The target is a nitroreductase from Gammaproteobacteria, and its partner is a 92-residue minibinder.

Target sequence: MNIIQQLITAAHSAPSADNSQPWHFDWDGTRLTVKYDSERVAGKTFPPESQATLLSIGGSIENICTLLHSYGLEPSVHWPPASGDTCPYYAQISFTQTSAKASALDSDTLKTILNRHTNRFPYQKEPLKHSAQQSIETLSCGNARLLFIEERDQRNGLWELVKSATEIRFQTKEVHEWLGASLRFKKDSVKNSDGLDIDTLGLPPGGSLMLRGISNWNRMKWLNKLGIYKLLAKIDSAPVRQAPAIIAIVGQNNRQGAIEAGRLLVRCWNALNAQGLAVHPYYVVSDQINRLQEGTVPKELTDQAQQIQQKCNGIFQLADSETLYMLLRTGYPKKEKPPRSARLPLEQVFSDHSKA

Starting binder: DDDDDDDDEKDDKELKELYKLVVDLMRILLKMEKGEGDDDDFIEELQKLKEQLQKNRKKYPNNQKQVDKLEKLIDKLIKALKDDDDDDEDDE

The target site is mostly helical, with a hydrophobic surface that includes L209, M210, W222, L226, L231 and I235 beside a loop at P204–G206. The target also offers positive charges, including R152, R219, K234 and R241. Binder helix 1 makes most of the starting contacts, while helix 3 rests against target W222 and L226.

All structures and binding effects here are model predictions, so experiments might show something different. Each variant is compared with the parent sequence, the best design up to that point. Residues belong to the binder unless marked as the target's.

## Variant 1: D5E/D12Y

Set against the starting sequence, D5E/D12Y is a stronger predicted binder and becomes the parent sequence. In helix 1, position 5 moves its salt bridge from target R152 to K125. Position 12 trades a salt bridge to target R241 and a hydrogen bond to Q242 for packing on A238. Covering that small nonpolar side chain with a ring may help, but neither edit is tested alone.

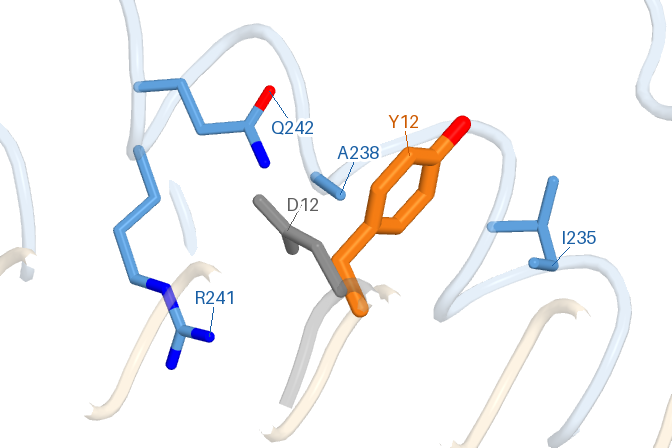
D12Y is shown with the old side chain in gray, the new in orange, and target A238, R241 and Q242 in blue. These views use one predicted model apiece and draw its polar contacts as dashes; the text goes by what most predictions agree on, which may be fewer bonds.

## Variant 2: D4E/D8I

Predicted affinity for D4E/D8I stays about the same. I8 still touches target R241 but cannot form aspartate's salt bridges to it and R152. E4 keeps a bridge to target R152 and adds a hydrogen bond to N156, while binder E5 also pairs with that arginine, possibly compensating.

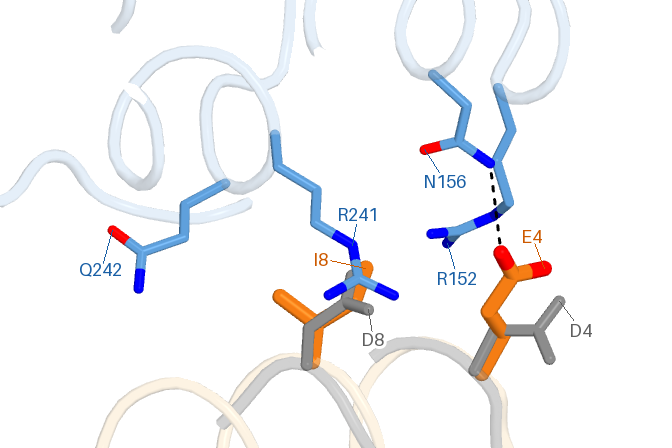
D4E and D8I appear with target R152, N156, R241 and Q242.

## Variant 3: E5L/Q66L

For E5L/Q66L, the computed verdict is neutral for binding. L5 replaces the salt bridge to target K125 with packing. In helix 3, L66 meets target L231, where glutamine had no steady contact. The added nonpolar contact may simply balance the lost charge pair.

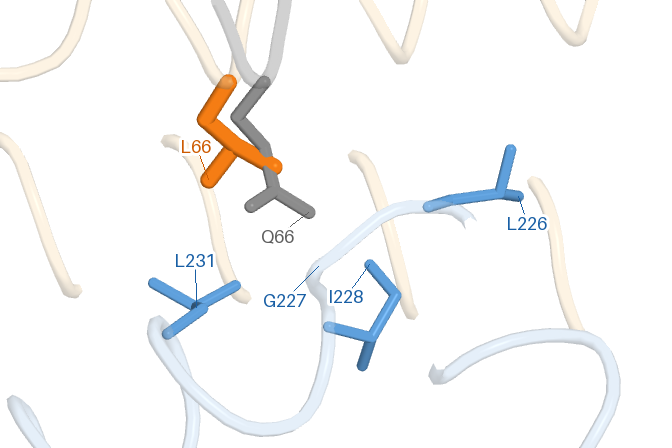
Q66L is shown with target L226, G227, I228 and L231.

## Variant 4: Q66E/K69R

Q66E/K69R is predicted to bind about as well as the parent sequence. E66 gains packing on target L231 and a salt bridge to K234. Position 69 leaves target L226 for G227 and K230, bringing two positive charges together, which may cancel the benefit.

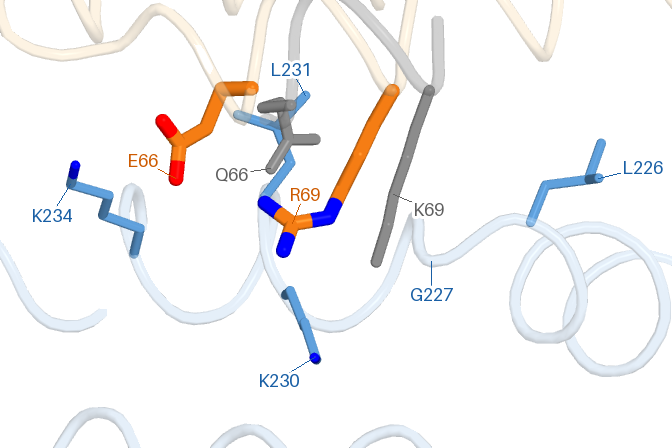
Q66E and K69R appear with target L226, K230 and K234, with the old binder laid onto the new pose.

## Variant 5: V22I/R27I

Predicted affinity for V22I/R27I goes down. Midway along helix 1, position 22 keeps target M210 and exchanges I228 for L231, while position 27 stays against target L209. Such similar contacts do not explain the decline.

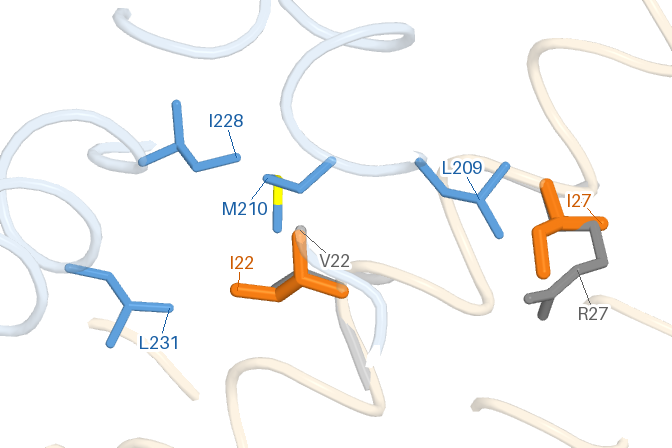
V22I and R27I are drawn with target L209, M210, I228 and L231.

## Variant 6: D8W/L30Y

The change D8W/L30Y is modelled as strongly destabilizing for binding. W8 lies against target A238, R241 and Q242, but both of aspartate's salt bridges disappear, as does the one from D11 to target R241. Y30 loses leucine's hold on target L209 and G213. Either ring may be too bulky for its place.

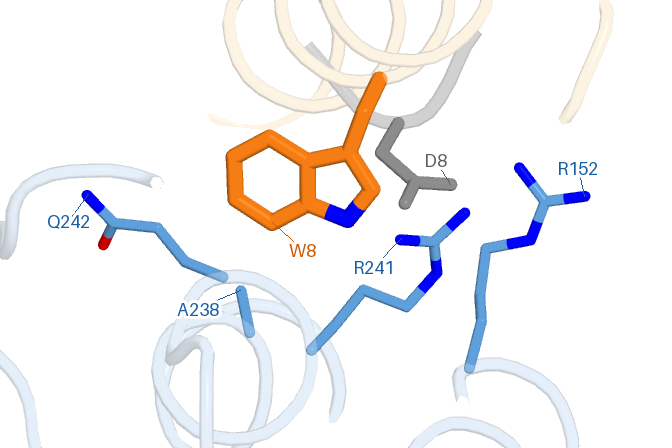
D8W is shown with target R152, A238, R241 and Q242.

## Variant 7: D8E/Q66Y

Compared with the parent sequence, D8E/Q66Y is a weaker predicted binder. E8 keeps the salt bridge to target R152 but loses the one to R241, suggesting that reach matters as well as charge. Y66 adds packing on target K230, L231 and K234, so a broader contact does not guarantee a better design.

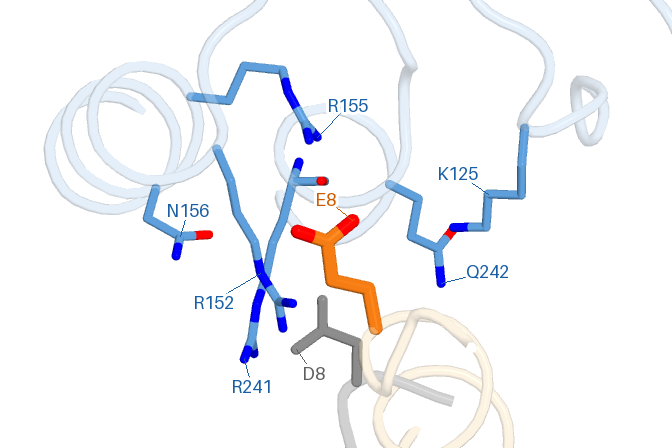
D8E appears among target residues including R152 and R241.

## Variant 8: E5A/R27M

Computed affinity for E5A/R27M is essentially unchanged. A5 touches target K125 without the former salt bridge, and M27 rests on target L209 as arginine did. Neither charge seems essential, consistent with the earlier tolerance of leucine at position 5.

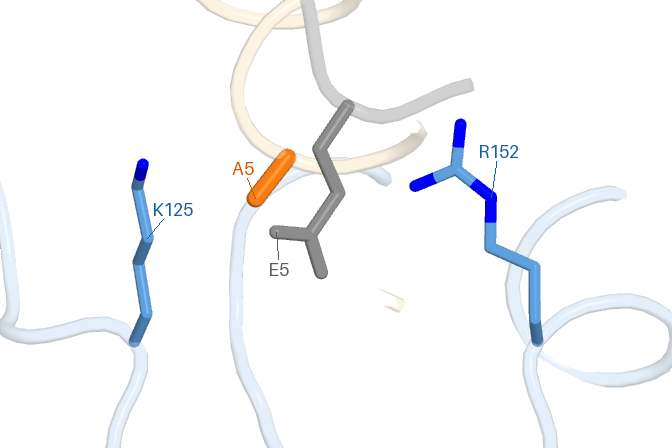
E5A is drawn with target K125 and R152.

## Variant 9: E33I/E92D

For E33I/E92D, the prediction is weaker binding. E33 in helix 1 forms a salt bridge with target R219, which isoleucine only grazes, and K69 also slips off target L226. Terminal position 92 has no lasting target contact in either form, so the lost bridge is the likelier cause.

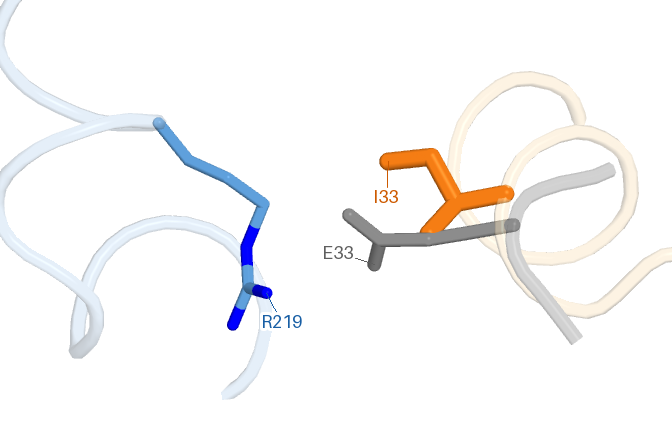
E33I is shown with target R219.

## Variant 10: V23L/N63Y

V23L/N63Y is expected to bind far more weakly than the parent sequence. L23 meets target G206, L209 and M210, just as valine did. In a binder loop, Y63 gives up asparagine's hydrogen bond to target K234. D4 and D8 also lose contacts with target R152, suggesting that one or both larger side chains disturb how the binder sits.

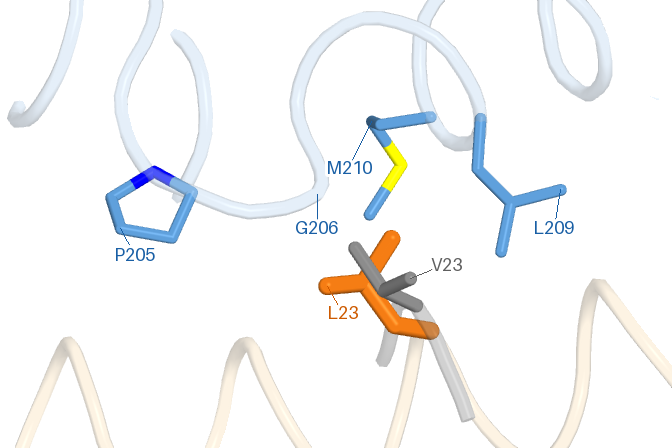
V23L appears with target P205, G206, L209 and M210.

## Variant 11: Y19W/K69V

Predicted affinity for Y19W/K69V goes up, and both edits enter the parent sequence. Like tyrosine, W19 lies against target P204, M210 and I235, but it adds a hydrogen bond to the backbone of target P205, presumably through its ring NH. V69 extends lysine's contact with target L226 to G227 and I228, plausibly suiting this nonpolar stretch. Either edit could supply the gain.

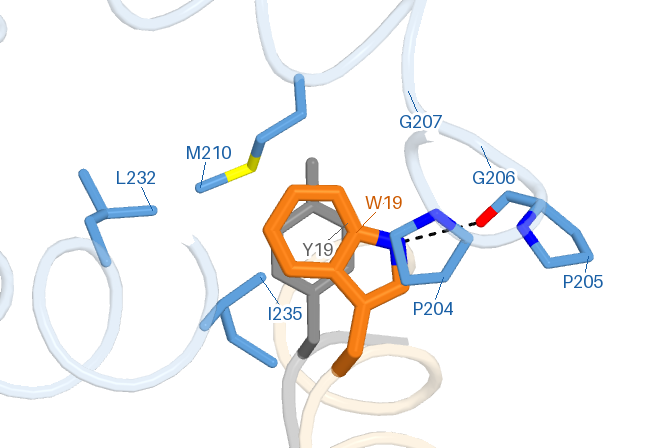
Y19W is drawn with target P204–G207, M210, L232 and I235.

## Variant 12: Q66L/K72R

The computed effect of Q66L/K72R on binding is neutral. Q66 already touches target L231 in this parent sequence, and leucine adds target K230. R72 donates a hydrogen bond to the backbone of target L226, which lysine hardly reached. Losses elsewhere, including the N62 backbone hydrogen bond to target K234, may offset these additions.

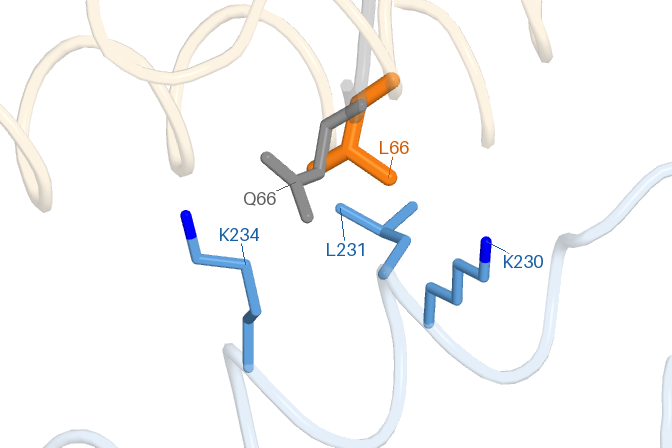
Q66L is shown with target K230, L231 and K234.

## Variant 13: D8W/L15R

Set against the parent sequence, D8W/L15R is a much weaker predicted binder. W8 again sacrifices both salt bridges, this time resting on target W159 and R241. R15 loses leucine's packing on target I235 and puts a positive charge beside target K234. Both edits plausibly clash with this basic region.

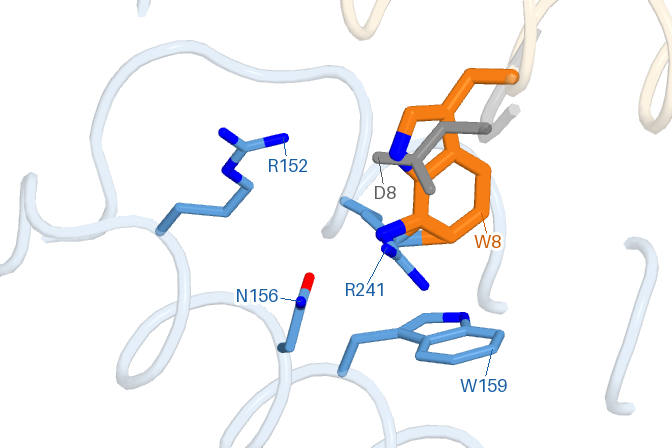
D8W appears with target R152, N156, W159 and R241.

## Variant 14: D11Q/N63D

Modelled affinity for D11Q/N63D falls. D11 forms salt bridges with target K234 and R241, whereas glutamine manages only a hydrogen bond to the latter. D63 turns asparagine's hydrogen bond with target K234 into a salt bridge. Moving the negative charge to the loop apparently cannot replace an acid that serves two partners.

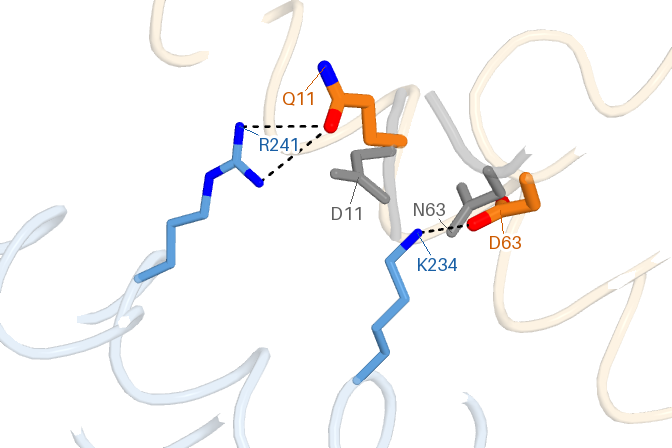
D11Q and N63D are drawn with target K234 and R241.

## Variant 15: D4Y/D8E

For D4Y/D8E, the predicted verdict is neutral. Y4 stays against target R152 but exchanges the backbone hydrogen bond there for a bond to target N156. E8 gives up the bridges to target R152 and R241 for one to K125 and a hydrogen bond to Q242. These alternative partners may explain why glutamate is tolerated here, unlike in variant 7.

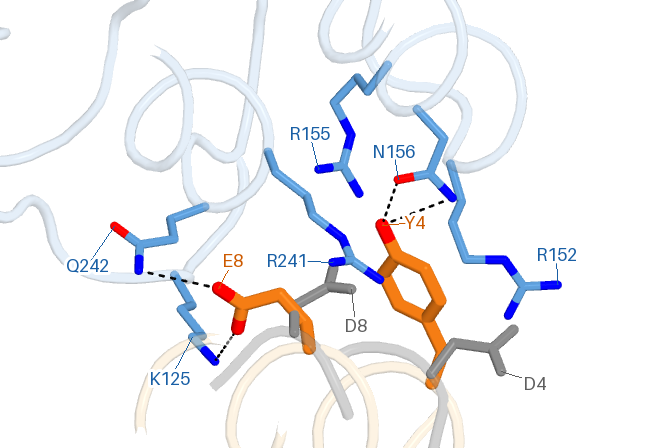
D4Y and D8E are shown with target K125, R152, N156, R241 and Q242.

## Variant 16: L30M/K76G

L30M/K76G is a stronger predicted binder than the parent sequence, and both edits are kept. Position 30 retains target G213 and shifts from R219 to L209. Flexible methionine may fit this surface better than branched leucine or bulky tyrosine. In helix 3, G76 loses most of lysine's contact with target W222 and L226. Removing that side chain may let the helices resettle, as L29 now reaches target L223, but the two contributions cannot be separated.

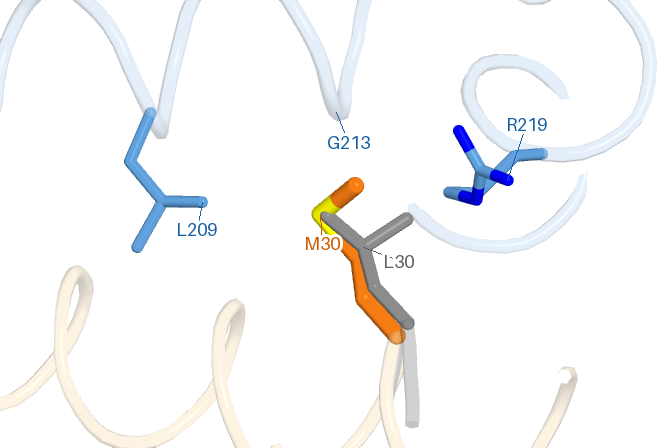
L30M appears with target L209, G213 and R219.

## The resulting design

The best design carries D5E/D12Y/Y19W/L30M/K69V/K76G and is predicted to bind far better than the start, with a confidently modelled interface.

Final binder: DDDDEDDDEKDYKELKELWKLVVDLMRILMKMEKGEGDDDDFIEELQKLKEQLQKNRKKYPNNQKQVDVLEKLIDGLIKALKDDDDDDEDDE

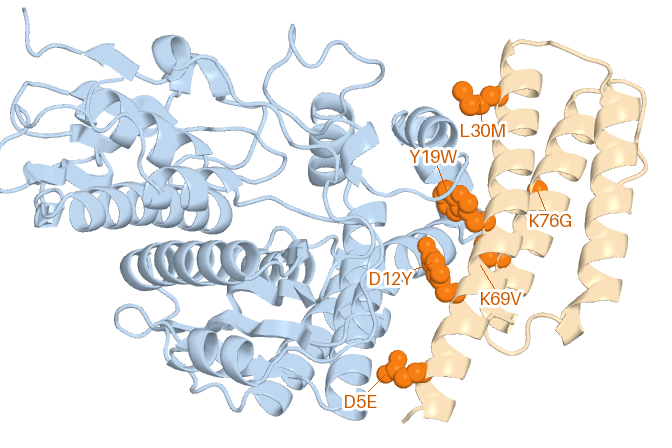
The whole final complex shows the target in pale blue and the binder in pale orange, with side chains that differ from the start as orange spheres.

## What this target wants

The predictions favor a nonpolar face on helix 1, made of L15, W19, V22, V23, M26, L29 and M30, covering the surface around target M210, W222 and I235. Tryptophan at 19 combines packing with a hydrogen bond to the target backbone, and tyrosine at 12 covers target A238. On helix 3, they favor small uncharged residues at 69 and 76 alongside L70, L73 and L77. Because the retained edits arrived in pairs, these individual preferences are inferences.

Around this core, the predictions favor acids facing the target's positive charges: D8 against target R152 and R241, D11 against target K234 and R241, and E33 against target R219. N63 supplies a further hydrogen bond to target K234. Positions 4, 5 and 66 accept several kinds of side chain.

The predictions argue most strongly against tryptophan at 8, paired with either tyrosine at 30 or arginine at 15, and against enlarging 23 and 63 together. Predicted binding also weakens with V22I/R27I, with D8E/Q66Y, and in the variants that remove the charge at 11 or 33.